The target is a peptidoglycan endopeptidase from Sphingomonas: MTTFATGPRPPPGKEEECIAAARAAIGVRFRVHGRSPDFGLDCVGLAALAARAAGFAGEIPGNYALRGGDAATLVARFDASGLVRCPSVPGAIALFETGPAQFHLAVLVPGGIVHADAMLRRVVERPGDAPWPTLGCWCVRGE

The starting binder is a nanobody, numbered sequentially along its chain: EVQLVESGGGVVQPGGSLRLSCVASRITFSLIAIAWYRQTPGNQRDWLATITSNGRTYYADSVKGRFTVSRDNAKNTVYLQMNSLRPEDTALYYCRDIFRLYWGQGTLVTVSS

This is the structural model for those sequences.
């Protein structure tokens, strides 16, 4: 039985948990539609892994082709996902437009991004600003 | 199915130290990433620290400088070294396989004078 002398402490930031989980996945193999670090991850799988580690119970939108989708519809799905709109800060899940009707997800970290890179065939940390326009950022809701 | 067992909890005075252990079984340990959490009654579990399969470490701001996470692959064990303990560190402490989202059973730490 636990006895506490003081009231509950505020939880640590969900941002730090997202960052640490994303960085733990560096080196995991890229796999189209991959949702498991044992078999591989795509950008949706990486974002989901990070968000779930931080306590997110919903689904990351990603039941669409990364080509041919609609930016406004995708942003609306993120707004409805249970994640919270937040600034472009470390710990956020960022949605990028990589080309016409092409989209990508990354986890923002201090000094760069972590993402599942199809060209490099693995999860990597890329230093610096992402090379794509940002459509929006979402964070796991804190207490 | 991975199995995680925490141990090393106990009662300690403020300013004291404890080392918690998390022993993993039924998995290739070199492929596991472990996070430590703690929970007080009526609250969500708070993330404290993560150690990756290759030994990189990350810490919550609330414990940086006081807690250190480490791993011993020969023993399939992750440790949480807790120094400069305070009464507000009193909690149930859990380790978690962050890839498989599996939780251990927890070990109790009480910090009181």
């Amino acid at each position: 039985m636990t006895t506490f002398a003081t009231g509950p402490r505020p939880p640590p930031g969900k941002e730090e948990e997202c960052i640490a989980a994303a960085r733990a996945a560096i080196g995991v193999r890229f796999r189209v539609h991959g949702r498991s670090p044992d078999f591989g991850l795509d950008c949706v799988g990486l974002a989901a892994l990070a968000a779930r580690a931080a306590g997110f119970a919903g689904e990351i939108p990603g039941n669409y082709a990364l080509r041919g989708g609609d930016a406004a519809t995708l942003v609306a799905r993120f707004d409805a996902s249970g994640l919270v709109r937040c600034p472009s800060v470390p710990g956020a899940i960022a949605l990028f437009e990589t080309g016409p009707a092409q989209f990508h997800l990354a986890v923002l970290v201090p000094g760069g991004i972590v993402h599942a890179d199809a060209m490099l065939r693995r999860v990597v940390e890329r230093p610096g600003d992402a090379p794509w326009p940002t459509l929006g950022c979402w964070c796991v809701r804190g207490e | 199915e991975v199995q995680l067992v925490e141990s090393g909890g106990g009662v300690v005075q403020p300013g004291g130290s404890l080392r918690l252990s998390c022993v993993a079984s039924r998995i290739t340990f070199s492929l596991i990433a472990i996070a430590w959490y703690r929970q007080t009654p009526g609250n969500q579990r708070d993330w404290l620290a993560t150690i990756t399969s290759n030994g990189r470490t990350y810490y919550a701001d609330s414990v940086k400088g006081r807690f250190t996470v480490s791993r011993d692959n020969a023993k399939n064990t992750v440790y949480l070294q807790m120094n400069s303990l305070r009464p507000e560190d009193t909690a149930l402490y859990y380790c978690r396989d962050i890839f498989r989202l599996y939780w251990g059973q927890g070990t109790l730490v009480t910090v009181s004078s």

All structures here are computed rather than measured, so every effect on binding is a prediction.

## Ala33→Val

Ala33, in the binder's CDR1, only grazes Ala24 on a target helix. When Ala33→Val is applied, binding is predicted to strengthen greatly. Valine rests against that alanine, and the binder's Phe99 gains contact with target Val28. The two added methyl groups probably fill a gap over a small nonpolar side chain. This variant becomes the running best.

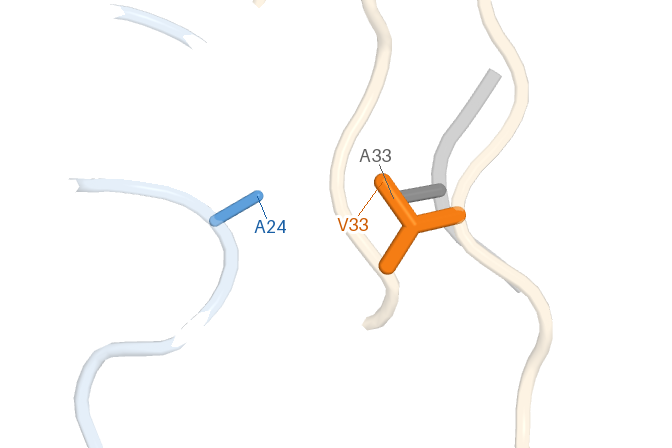
Ala33→Val beside target Ala24, with the old side chain in gray, the new one in orange and target residues in blue. Each close-up shows one of several predicted models, with close polar atoms joined by dashes; the text follows the consensus of the predictions, so the two can differ.

## Arg96→Asn/Phe99→Trp/Leu101→Phe

All three mutations lie in CDR3. Arg96 touches target Ala53 and hydrogen-bonds to its backbone, Phe99 lies against target Ala24, Ala25, Val28, Pro37 and Leu49, and Leu101 leans on target Arg52. With this variant, the expectation is much weaker binding. The model cannot place the binder reliably, so no new contacts can be read. Shortening a hydrogen-bond donor while enlarging two nonpolar residues may spoil the loop's fit, but no single mutation can be blamed. The running best stands.

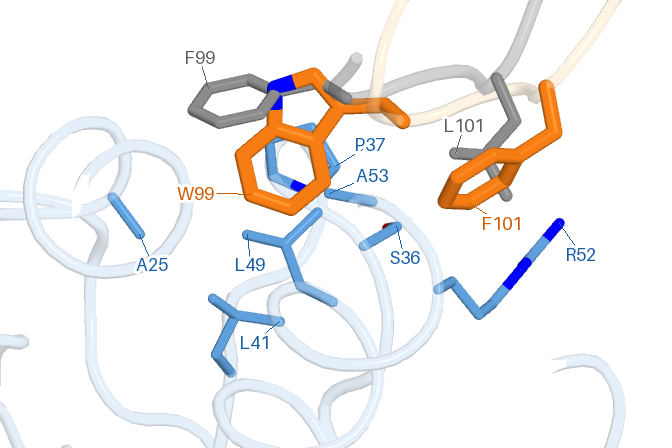
Phe99→Trp and Leu101→Phe, with target residues including Ala25, Pro37, Leu49, Arg52 and Ala53.

## Ser53→Arg

Ser53, in the binder's CDR2, has no lasting contact with the target. The predicted verdict on Ser53→Arg is improved binding. Arginine donates a hydrogen bond to the backbone of target Ile26, and its length probably lets it reach a partner that serine cannot. The mutation joins Val33 in the running best.

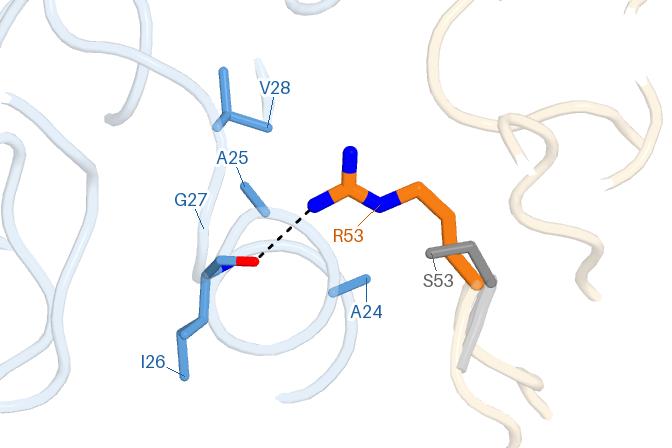
Ser53→Arg near the target stretch from Ala24 to Val28, which includes Ile26.

## Thr52→Ser

The binder's Thr52, also in CDR2, sits against target Ala24. When Thr52→Ser is applied, predicted binding stays about the same. Serine keeps that contact, although the binder's Val33 and Phe99 lose theirs with the same alanine, and its Arg53 loses the bond to target Ile26. Threonine's methyl group appears dispensable, though the contacts do not explain why these losses cost so little. The running best keeps threonine.

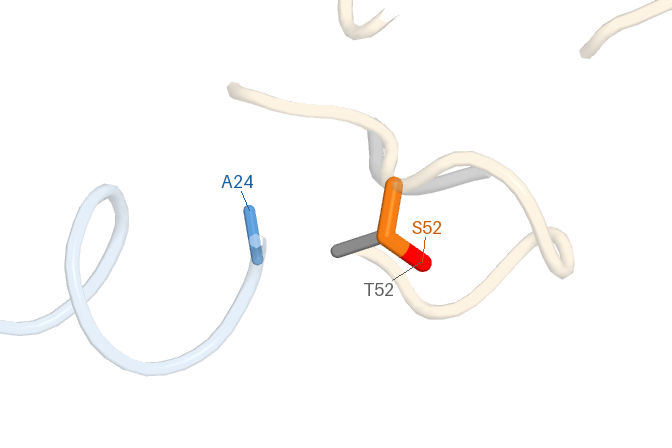
Thr52→Ser beside target Ala24.

## Tyr58→His

Tyr58, in CDR2, covers Ala20 and Arg23 on the target helix. The Tyr58→His variant is expected to bind much worse. Histidine touches the same residues, and the binder's Thr50 now meets target Ala20. The binder's Arg56 gains a salt bridge with target Glu125 but comes close to the like charge of target Arg23, while binder Asp61 loses a backbone hydrogen bond to target Glu16. A smaller, more polar ring probably covers the helix less well and lets its neighbors shift. Tyrosine stays.

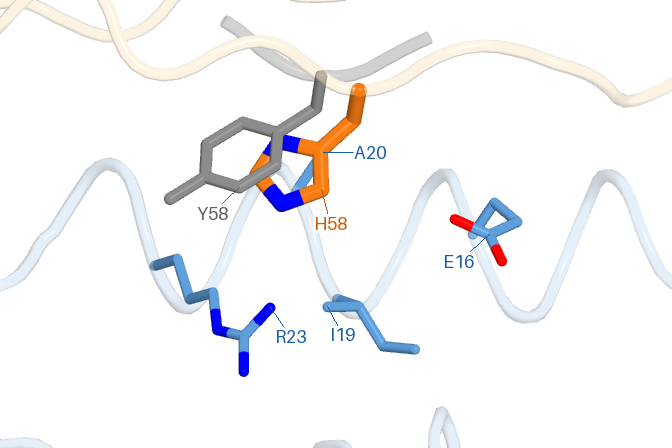
Tyr58→His, with target Glu16, Ile19, Ala20 and Arg23.

## Arg100→Ala

Arg100, in CDR3, forms a salt bridge with Asp38 in a target loop. For Arg100→Ala, the computed verdict is sharply reduced binding. No dependable arrangement of the complex emerges. Alanine has neither the charge nor the reach to pair with the aspartate, which suggests that this pairing helps anchor the binder. The mutation is dropped.

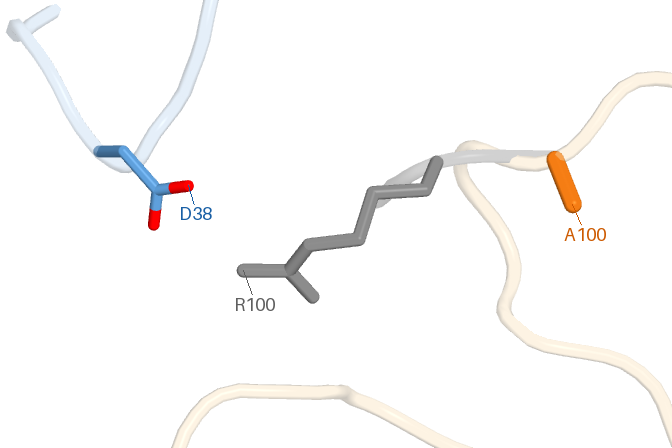
Arg100→Ala opposite target Asp38.

## Thr52→Val

The binder's Thr52, still resting on target Ala24, is exchanged for a residue of nearly the same shape. When Thr52→Val is applied, binding should weaken greatly, according to the model. Valine keeps the contact, and the binder's Arg96 even registers added contact with target Ala53, so the contacts do not account for the loss. Since serine is tolerated and valine is not, the hydroxyl group may be what matters, perhaps by supporting the shape of CDR2. The running best is unchanged.

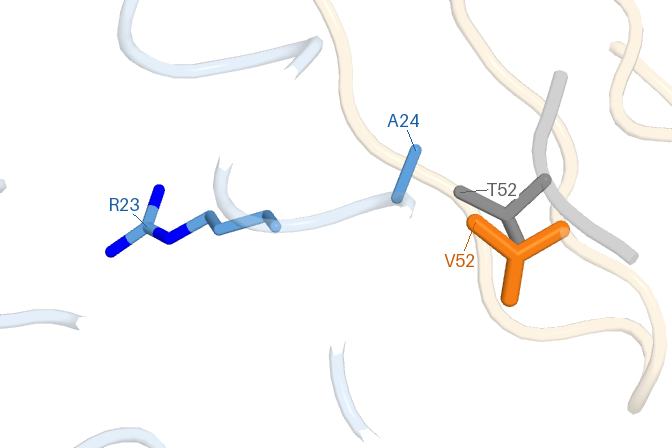
Thr52→Val, with target Arg23 and Ala24.

## Arg96→Ser

The binder's Arg96 hydrogen-bonds to the backbone of target Ala53. With Arg96→Ser, the prediction is a much weaker binder. Serine makes no consistent contact with the target. It can donate a hydrogen bond, but is probably too short to deliver one across this gap. Arginine is retained.

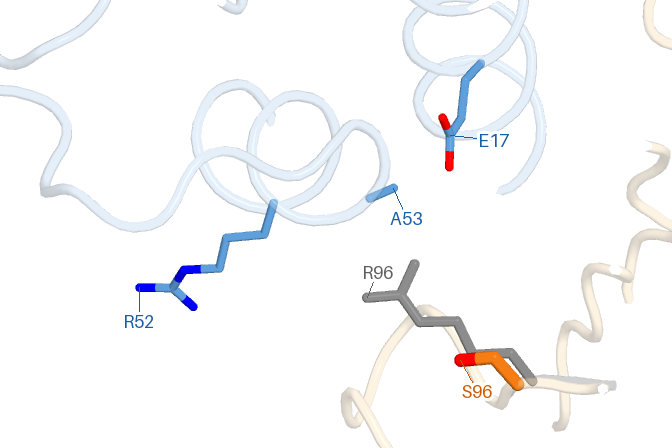
Arg96→Ser, with target Glu17, Arg52 and Ala53.

## Arg100→Tyr

Here the binder's Arg100, the salt-bridge partner of target Asp38, gives way to a large, neutral side chain. The modeled verdict on Arg100→Tyr is greatly reduced binding. Tyrosine does hydrogen-bond to the aspartate, and binder Gln44 gains a hydrogen bond to target Glu143, but binder Arg53 loses its bond to target Ile26. Taken with the alanine variant, this suggests that the site needs positive charge, for which a neutral hydrogen bond is a poor substitute. The running best keeps Arg100.

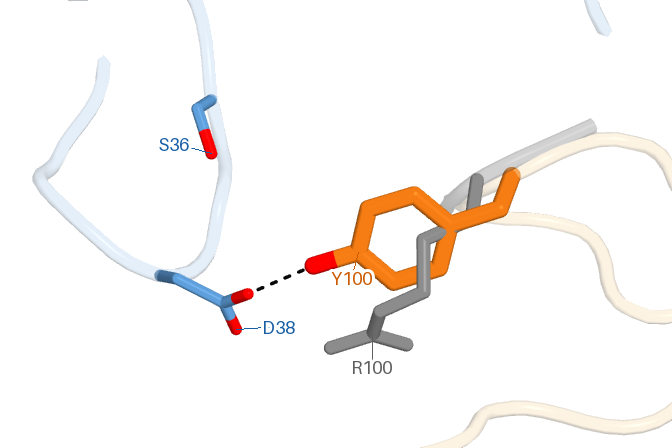
Arg100→Tyr near target Ser36 and Asp38.

## Leu101→Val

Leu101, in CDR3, leans on target Arg52. When Leu101→Val is applied, predicted binding falls steeply. The binder's position becomes uncertain. Valine is also nonpolar, but it is shorter and branches next to the backbone, so it may fall short of the arginine's hydrocarbon stem or alter the loop's shape. Leucine stays.

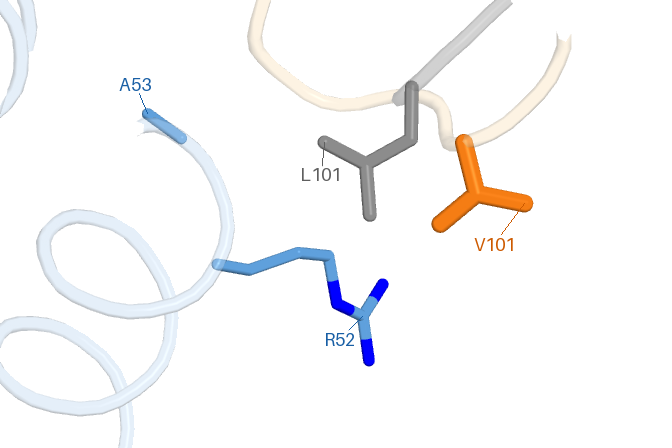
Leu101→Val, with target Arg52 and Ala53.

## Ile34→Leu/Thr52→Ser/Ile98→Phe

In the binder, Ile34 of CDR1 has no regular target contact, Thr52 touches target Ala24, and Ile98 of CDR3 touches target Ala21. This variant is expected to bind the target better.

Leu34 remains out of contact and Ser52 stays on target Ala24, while Phe98 spreads across target Glu17, Ala20, Ala21 and Ala53. The binder's Arg53 trades its bond to target Ile26 for a hydrogen bond to the backbone of target Pro37 and a salt bridge with target Asp38. Contact with target Ala24 is gained by binder Tyr58 and lost by binder Val33.

A broad ring suits a surface of alanines, whose small side chains leave room for it. That makes Phe98 a plausible contributor, particularly as Thr52→Ser alone changes little, but no variant separates it from Leu34. All three mutations enter the running best.

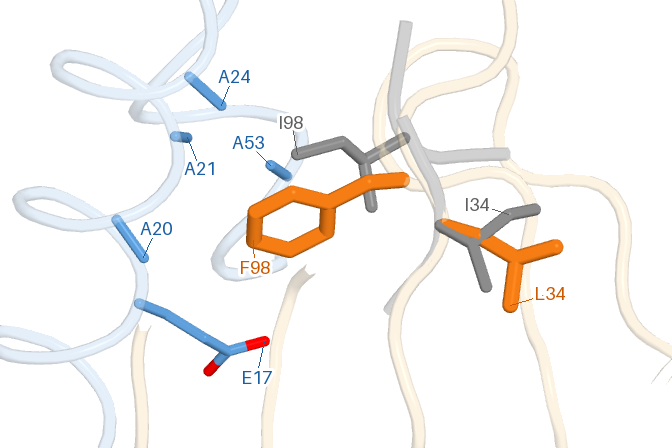
Ile98→Phe and Ile34→Leu, with target Glu17, Ala20, Ala21, Ala24 and Ala53.

## Arg96→Leu

In the new running best, Arg96 forms a salt bridge with target Glu17, besides touching target Ala53 and bonding to its backbone. The predicted verdict on Arg96→Leu is much poorer binding. Leucine finds no stable contact with the target. It offers more bulk than serine but neither charge nor a side-chain donor, so arginine's long reach and polar tip seem to be what count. The mutation is set aside.

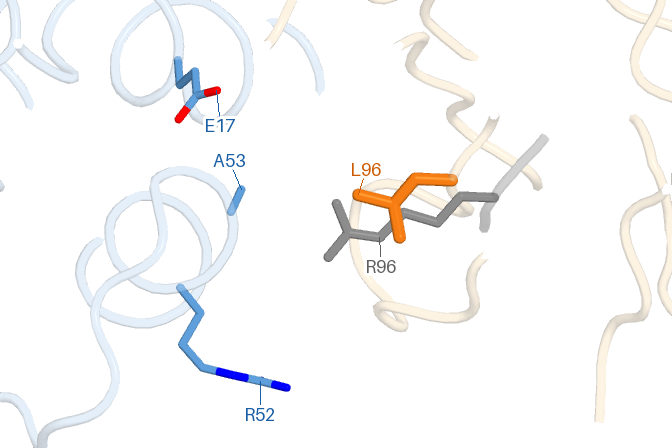
Arg96→Leu, with target Glu17, Arg52 and Ala53.

## Tyr58→Trp

The binder's Tyr58 now lies over target Ala20, Arg23 and Ala24. When Tyr58→Trp is applied, computed binding is essentially unchanged. Tryptophan covers the same residues, though binder Arg96 loses its salt bridge with target Glu17. Set against the histidine result, this suggests that the position needs a large aromatic face but gains little from one larger than tyrosine's. The running best keeps tyrosine.

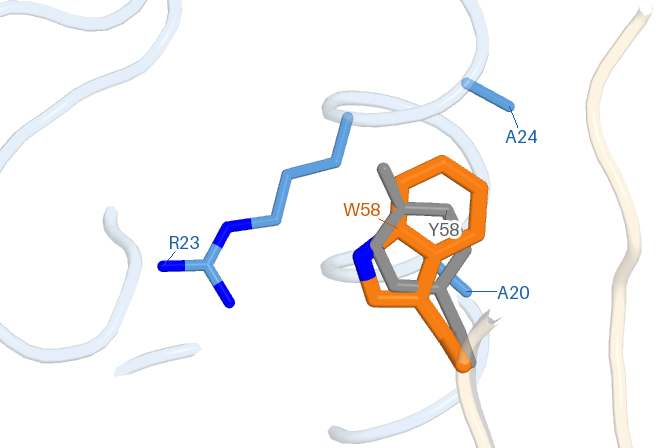
Tyr58→Trp over target Ala20, Arg23 and Ala24.

## Leu31→Val/Ser52→Glu/Arg100→Lys

The binder's Leu31, in CDR1, just brushes target Asp38, its Ser52 meets target Ala24, and its Arg100 pairs with target Asp38. The expectation for this variant is far weaker binding. The model settles on no trustworthy complex. Glutamate may be too large and charged for a spot against alanine, and lysine keeps arginine's charge without its flat, multi-donor tip. These effects cannot be separated from each other or from that of Val31, and none of the mutations is kept.

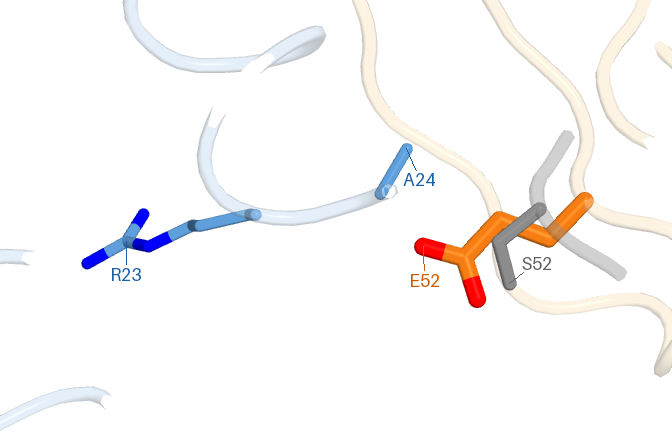
Ser52→Glu, with target Arg23 and Ala24.

## Arg96→Asp

This mutation reverses the charge of binder Arg96, which pairs with target Glu17 and bonds to the backbone of target Ala53. The verdict on Arg96→Asp is a large predicted loss of binding. The binder can no longer be positioned with confidence. Aspartate is short, cannot donate the hydrogen bond and would probably repel the glutamate. The running best stands.

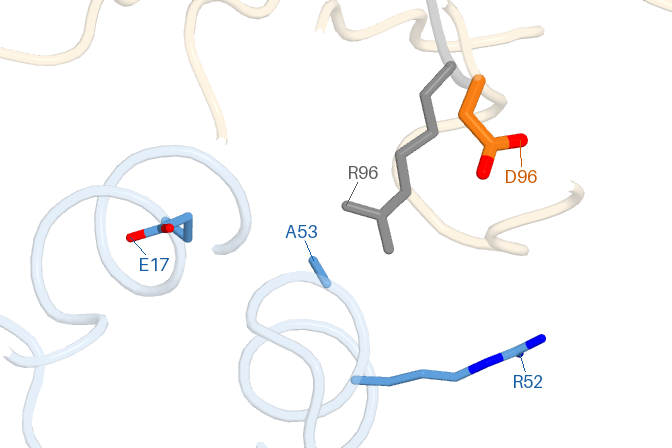
Arg96→Asp, with target Glu17, Arg52 and Ala53.

## The resulting design

The best design overall carries Ala33→Val/Ile34→Leu/Thr52→Ser/Ser53→Arg/Ile98→Phe. Its interface is modeled with confidence, and it is predicted to bind far better than the starting nanobody.

Its sequence is: EVQLVESGGGVVQPGGSLRLSCVASRITFSLIVLAWYRQTPGNQRDWLATISRNGRTYYADSVKGRFTVSRDNAKNTVYLQMNSLRPEDTALYYCRDFFRLYWGQGTLVTVSS

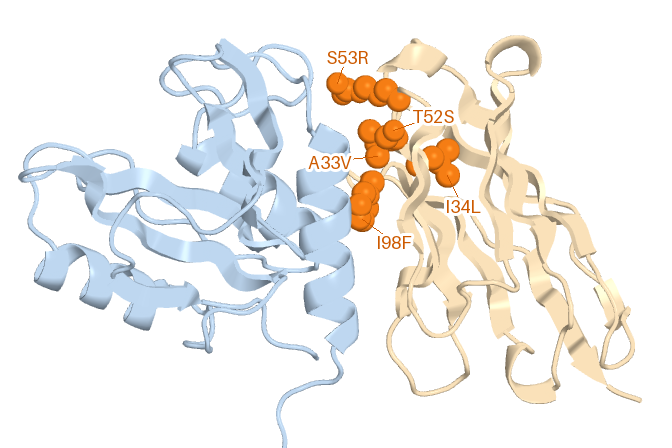
The whole final complex, with the target in pale blue, the binder in pale orange and side chains that differ from the start as orange spheres.

## What the target asks of a binder

The predictions favor broad nonpolar side chains over the target's alanine-rich helical surface. Binder Phe98 covers target Ala20, Ala21 and Ala53, and binder Phe99 extends over target Ala24, Ala25, Pro37 and Leu49, though neither position is varied alone. Binder position 58 needs a large ring, tyrosine or tryptophan, and Leu101 suits target Arg52. In the framework, Tyr37 and Trp47 add untested contacts around target Glu17.

Around this surface, the predictions favor arginines: at binder position 96 for target Glu17 and the Ala53 backbone, and at positions 100 and 53 for the loop bearing target Asp38. Binder position 52 does best with a small hydroxyl-bearing side chain, and valine is preferred to alanine at 33, although its direct contact does not persist in the final model.

The changes to avoid are shortening or neutralizing Arg96 or Arg100, placing an acid at 96, shrinking position 58 to histidine, and putting valine at 52 or 101. Keeping a contact is not enough, since several variants touch the same target residues as before and are still predicted to bind much worse.